# Shaping an antibody to fit a TetR regulator domain

The starting design is an antibody Fv modelled against a largely helical surface of a TetR family transcriptional regulator C-terminal domain-containing protein from Streptomyces erythrochromogenes. All structures and outcomes here are computed predictions, untested at the bench.

Target sequence: MLDHTVELLQAGVARGELRPGTDCEAAGREILAVMDGLQIQWVLAPASVDMPARLRGFLDRLLRDLSPA

Starting design: VH: EVKLVESGGGLVKPGGSLKLSCAASGFKAVYELESWIRQTPEKRLEWVATILTFFSFTYYPDSVKGRFTISKDNARNTLYLQMSSLRSGDTALYYCTRKSSHQYERDVWGQGTTVTVSS VL: DVLMTQTPLSLPVSLGDQASISCRSSQSVLDYDGYDYLEWYLQKPGQSPKLLIYKASNRASGVPDRFSGSGSGTDFTLKISRVEAEDLGVYYCFQDLHTPFTFGSGTKLEIK

Numbering runs sequentially along each chain, without an antibody scheme. Binder residues carry VH or VL, and those without a chain label belong to the target.

The heavy chain supplies the oily part of the interface. In CDR-H2, VH Phe54 lies against the target's Leu8, Leu9, Leu59 and Leu63, VH Phe55 reaches toward Ile31 and Met35, and VH Phe57 covers Met51, Pro52 and Leu55. The light chain is more polar: VL Asp31, VL Asp33 and VL Asp96 pair with target arginines, and VL Thr99 hydrogen-bonds to Asp50.

Each candidate is made from the best design so far, the incumbent, and compared with it.

## The rim and the hydrophobic centre

What does a hydroxyl add in CDR-H1, with VH A29S? The edit is predicted to be neutral, and the starting design stays. VH Ala29 only grazes Arg15 and Glu17, whereas serine hydrogen-bonds to Glu17. Nearby, the VH Lys28 backbone bonds to Arg15 and VH Val30 meets Leu63. The extra contacts bring no clear advantage, perhaps because polar groups at the rim are about as well served by water.

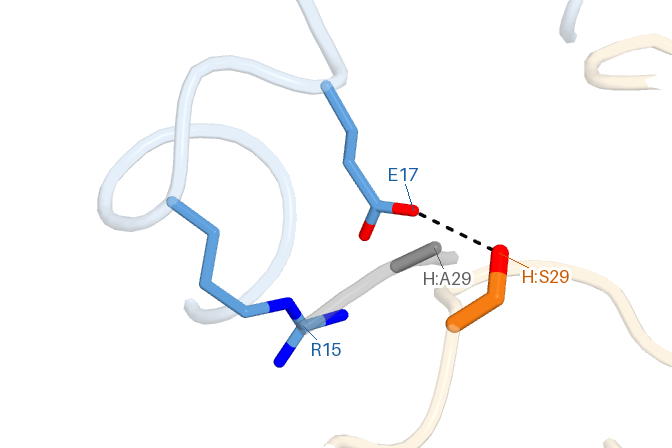
VH A29S beside target Arg15 and Glu17, with the old side chain gray, the new one orange and target residues blue. These views use one predicted model apiece and draw its polar contacts as dashes; the text counts only contacts that most of the models share.

Can VL T99R turn the hydrogen bonding to Asp50 into a salt bridge? This candidate comes out far behind in the prediction. VL Thr99 holds Asp50 through both backbone and side chain, while the arginine variant cannot be placed reliably on the target. The charges are complementary, but a long side chain may not fit where the backbone already sits so close.

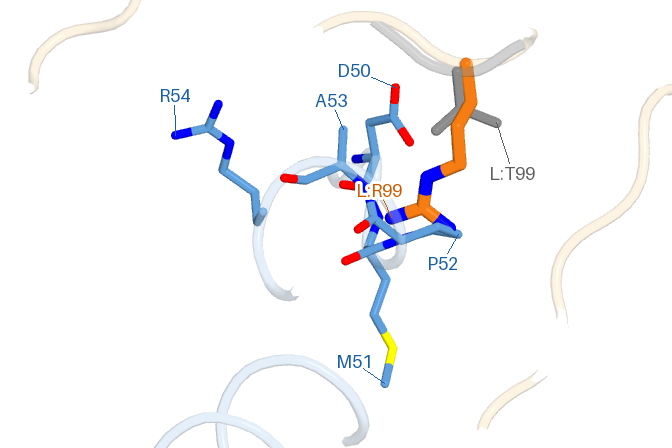
VL T99R laid onto the earlier design's pose, beside the target stretch from Asp50 to Arg54.

How does a larger ring fare in the centre, with VH F55W? It is predicted to be strongly deleterious. VH Phe55 is surrounded by Ile31, Leu32, Met35, Leu55 and Leu59, and with tryptophan no trustworthy complex emerges. Both side chains are aromatic, so the likely difficulty is bulk in an already crowded spot.

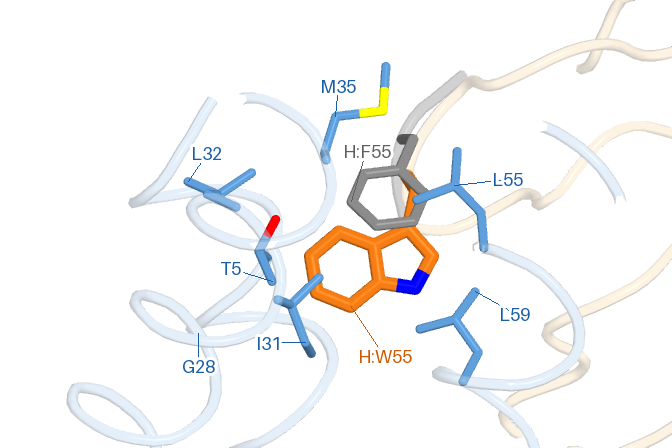
VH F55W laid onto the earlier design's pose, among target residues including Ile31, Leu32, Met35, Leu55 and Leu59.

What happens when VH F57P, VL D31A, VL D96F and VL L97N arrive together? The candidate falls far behind in the prediction, and its placement is uncertain. It gives up the VH Phe57 ring over Met51, Pro52 and Leu55, the VL Asp31 charge facing Arg54 and Arg61, and the VL Asp96 charge facing Arg56. VL Leu97 has little contact to lose. With packing and charge altered at once, no single edit can be blamed.

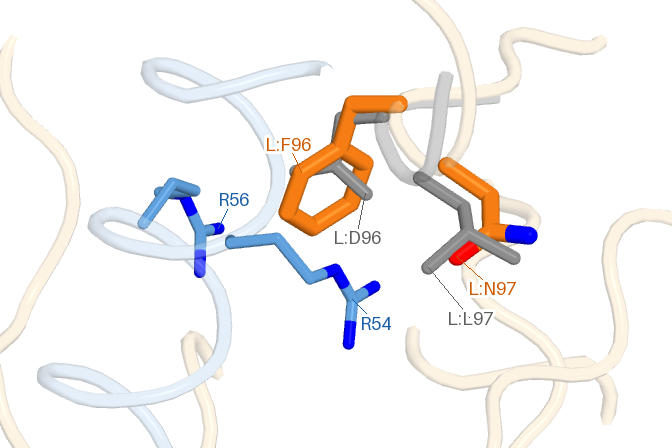
VL D96F and VL L97N laid onto the earlier design's pose, near target Arg54 and Arg56.

How does a smaller side chain fare in the centre, with VH F55V? The edit is predicted to be beneficial, and this candidate becomes the incumbent. Of the phenylalanine's partners, valine keeps only Met35. Elsewhere, however, VH Lys28 settles against Arg15 and bonds to it through its backbone, and VL Thr99 presses against Asp50. Taken with the tryptophan result, this suggests that less bulk here lets the rest of the antibody seat better. A residue can touch less of the target and still serve the design.

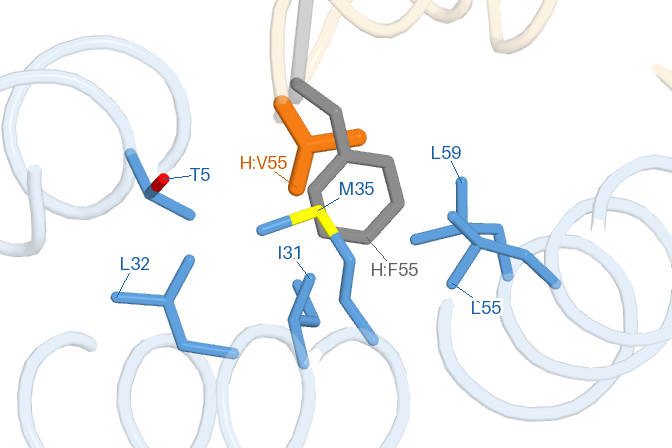
VH F55V with target Thr5, Ile31, Leu32, Met35, Leu55 and Leu59.

## The arginine patch and the leucine patch

Does CDR-L1 accept a proline, with VL D31P? The candidate comes out behind in the prediction. VL Asp31 forms salt bridges with Arg54 and Arg61, and proline finds no lasting partner. The loss spreads: VL Tyr32 drops its hydrogen bond to Arg61, VL Asp33 no longer leans on that arginine, and VL Lys55 loses its salt bridge to Asp60. Proline removes a charge and restricts the backbone, and either could contribute.

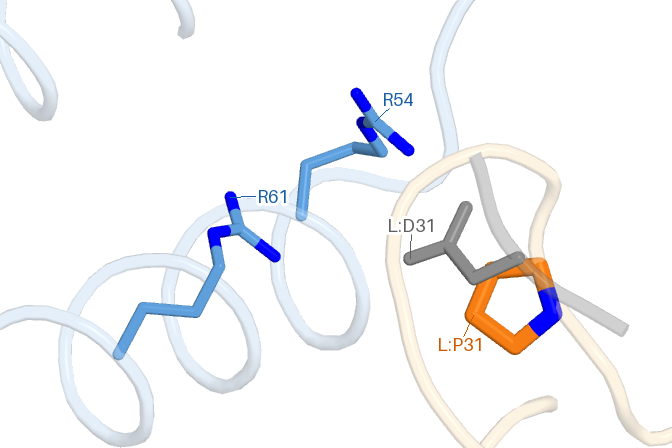
VL D31P beside target Arg54 and Arg61.

What about combining VH F54K, VH V55I, VH Y59R and VL D96T? The set is predicted to be strongly deleterious, and it yields no dependable model of the complex. In the incumbent, VH Phe54 sits on Leu8, Leu9 and Leu63, VH Val55 on Met35, VH Tyr59 on Pro52 and VL Asp96 on Arg56. A charged lysine among leucines is a plausible culprit, since burying a charge is costly, but this candidate cannot separate it from the other edits.

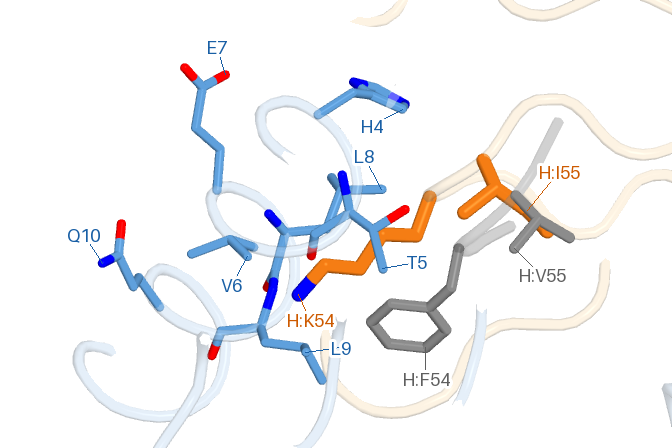
VH F54K and VH V55I laid onto the earlier design's pose, along the target stretch from His4 to Gln10.

Does the leucine patch need an aromatic partner, or will VH F54L do? Leucine comes out ahead in the prediction and joins VH F55V in the incumbent. It preserves the backbone hydrogen bond to Thr5 and the contacts with Leu8, Leu9 and Leu63, and it also nestles against Thr5. The branched side chain stays hydrophobic and probably follows this helical surface more closely than a flat ring.

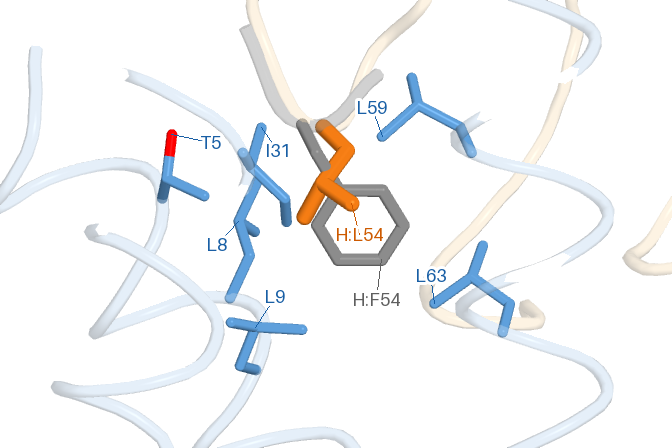
VH F54L among target Thr5, Leu8, Leu9, Ile31, Leu59 and Leu63.

## CDR-L1 and the heavy chain's flanks

Would another acid suit the arginine patch, through VL Y32D? The edit is predicted to be deleterious. VL Tyr32 hydrogen-bonds to Arg61, but aspartate makes no consistent contact, possibly because it is too short. The VH Thr53 backbone gains a bond to His4 and VL Thr99 meets Pro52, while VH Ser101 leaves Leu63. A complementary charge seems to offer little unless it reaches its partner.

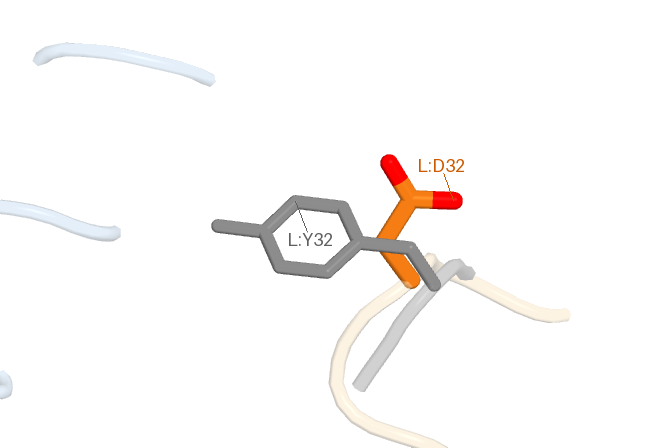
VL Y32D with the old binder laid onto the new pose and no target residue close enough to be drawn.

What does a hydrophobic residue do in CDR-H3, with VH H102L? The prediction is neutral, so the edit is not kept. VH His102 has no stable contact in the incumbent, whereas leucine touches Glu17, Leu18, Leu63 and Ser67. VH Ser101 also engages Asp60, but VH Lys99 comes close to the similarly charged Arg56. That repulsion might offset the gains, though the contacts alone do not settle it.

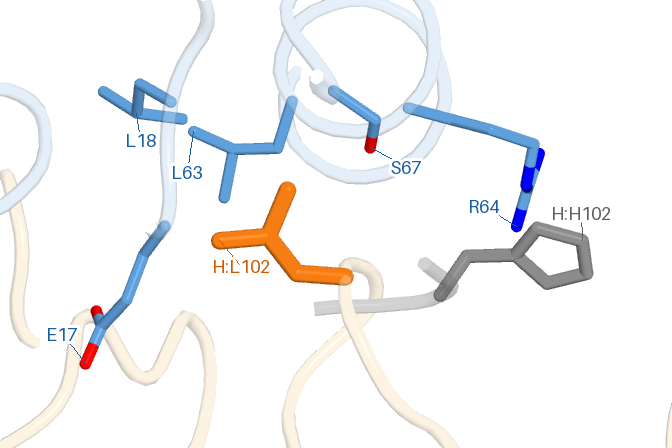
VH H102L with the old binder laid onto the new pose, near target Glu17, Leu18, Leu63, Arg64 and Ser67.

Can an uncharged amide replace the CDR-L1 tyrosine, as in VL Y32N? This candidate lands behind the incumbent in the prediction. The hydrogen bond to Arg61 disappears, and asparagine finds no substitute. On the heavy chain, VH His102 takes over from VH Ser101 against Leu63. Because aspartate and asparagine both fall short, lost reach or bulk is a likelier explanation than charge.

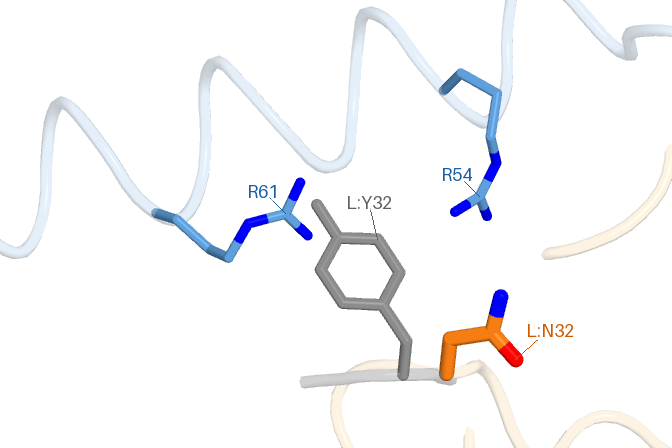
VL Y32N beside target Arg54 and Arg61.

Does it matter if a ring becomes a flexible chain, with VH Y59M? The candidate comes out level in the prediction, and tyrosine stays. Methionine maintains the contact with Pro52 and adds one with Arg56. Either side chain appears to offer enough nonpolar surface to cover the proline.

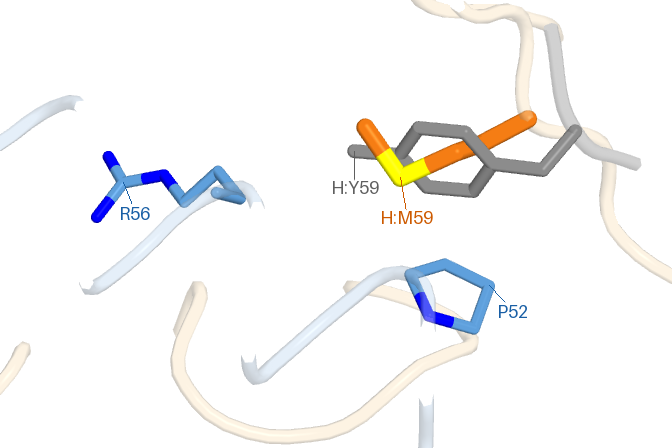
VH Y59M beside target Pro52 and Arg56.

## Around the target's Asp50, Arg56 and Asp60

How does the light chain respond to VL D31F, VL Y32F, VL D96E and VL T99N together? The combination is predicted to be deleterious. VL Phe31 exchanges the salt bridges to Arg54 and Arg61 for packing against Asp50, Ala53 and Arg54. VL Phe32 rests on Arg54 but lacks the hydroxyl that bonds to Arg61. VL Glu96 retains the salt bridge to Arg56, while VL Asn99 lets go of Asp50. Among other shifts, VL Asp33 loses its salt bridge to Arg61. The new packing apparently fails to repay the lost polar network, though each edit's share is unknown.

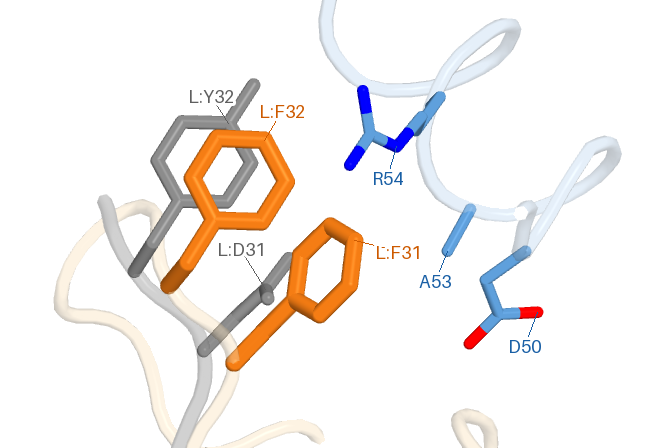
VL D31F and VL Y32F with the old binder laid onto the new pose, near target Asp50, Ala53 and Arg54.

Does enlarging a CDR-L3 ring with VL F101W change anything? It is predicted to be neutral and is not carried forward. Both rings merely brush Arg56. The VH Thr53 backbone gains a bond to His4, and VL Thr99 sits less snugly on Asp50. Tryptophan is probably tolerated because this position has so little contact with the target.

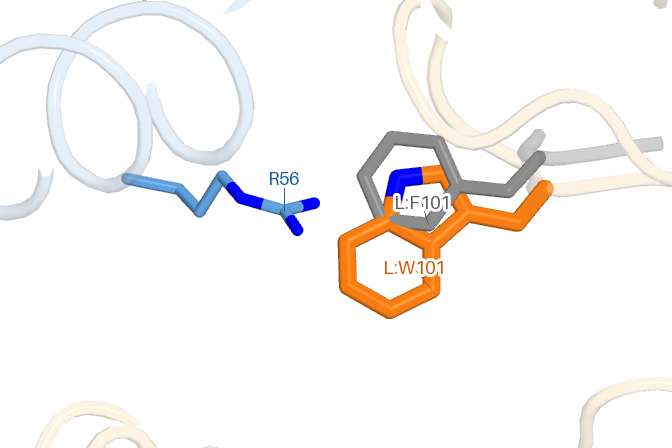
VL F101W near target Arg56.

How much does the charge facing Arg56 matter, as tested by VL D96A? The candidate draws level in the prediction, leaving the incumbent in place. Alanine loses the salt bridge but keeps the backbone hydrogen bond to Arg56. VL Tyr37 also loses contact with that arginine, VH Lys99 comes near it, and VH His102 replaces VH Ser101 at Leu63. This salt bridge therefore looks dispensable, however convincing it appears in the structure.

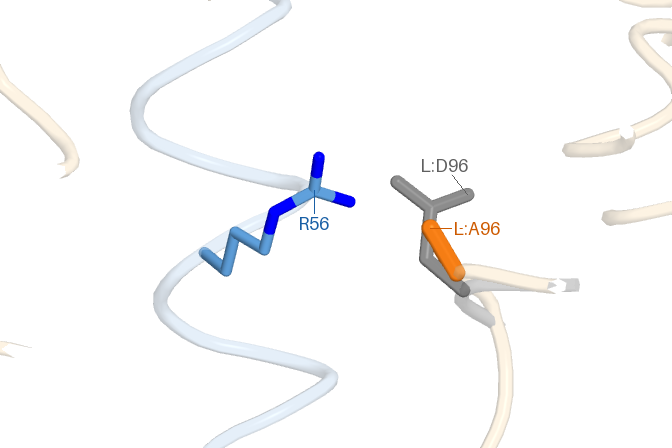
VL D96A beside target Arg56.

What follows from editing both chains with VH F27Y, VH L52I, VL Y32P and VL L97Y? The candidate comes out ahead in the prediction, and all of its edits enter the incumbent. Where VH Phe27 only skims Arg15, tyrosine lies against Glu17 and hydrogen-bonds to it. VH Ile52 keeps Leu59 but gives up Leu55 and Arg56. Meanwhile, the unedited VH Tyr31 gains contact with Leu59 and hydrogen bonds to the backbone of Arg56 and Asp60.

On the light chain, VL Pro32 loses the bond to Arg61, VL Asp31 loses its bridge to Arg54, and VL Tyr97 stays peripheral. The heavy chain's gains may outweigh a cost at VL position 32, or proline may suit that loop in a way aspartate and asparagine do not. No edit can be credited alone.

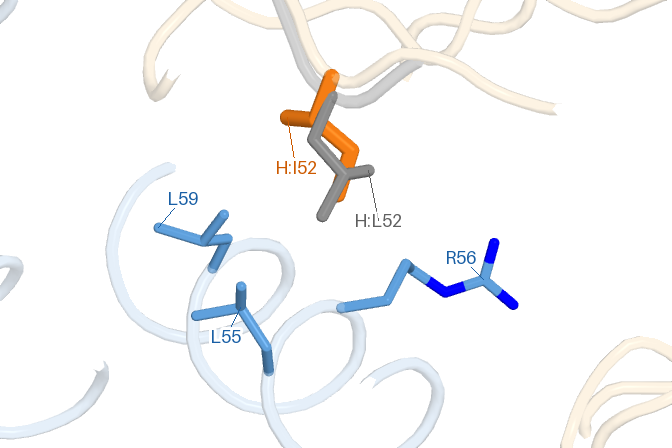
VH L52I beside target Leu55, Arg56 and Leu59.

## The whole interface

This incumbent is the best design overall and comes out far ahead of the start in the prediction. It carries VH F27Y, VH L52I, VH F54L, VH F55V, VL Y32P and VL L97Y.

Final design: VH: EVKLVESGGGLVKPGGSLKLSCAASGYKAVYELESWIRQTPEKRLEWVATIITLVSFTYYPDSVKGRFTISKDNARNTLYLQMSSLRSGDTALYYCTRKSSHQYERDVWGQGTTVTVSS VL: DVLMTQTPLSLPVSLGDQASISCRSSQSVLDPDGYDYLEWYLQKPGQSPKLLIYKASNRASGVPDRFSGSGSGTDFTLKISRVEAEDLGVYYCFQDYHTPFTFGSGTKLEIK

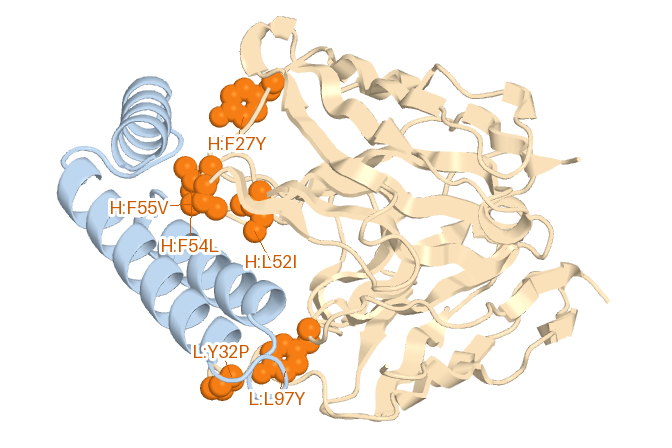
The whole final complex, with the target pale blue, the binder pale orange and side chains that differ from the start as orange spheres.

For this target, the predictions favor a hydrophobic centre built from modestly sized side chains. The clearest evidence is for VH Leu54 against Thr5, Leu8, Leu9 and Leu63, and for VH Val55 against Met35, since each is beneficial as a single edit. VH Ile52 and VH Phe57 extend that surface, and either tyrosine or methionine at VH position 59 covers Pro52. VH Tyr27 at Glu17 and VH Tyr31 at Asp60 combine packing with hydrogen bonds, although neither is tested alone.

On the light chain, the predictions favor keeping VL Asp31 and VL Asp33 opposite Arg61, and the small, polar VL Thr99 against Asp50. The charge at VL position 96 appears optional. They disfavor tryptophan at VH position 55, arginine at VL position 99, proline at VL position 31, and aspartate or asparagine at VL position 32. A charge in the leucine patch is also suspect, on weaker evidence. Throughout, a side chain's fit seems to matter more than how much of the target it touches.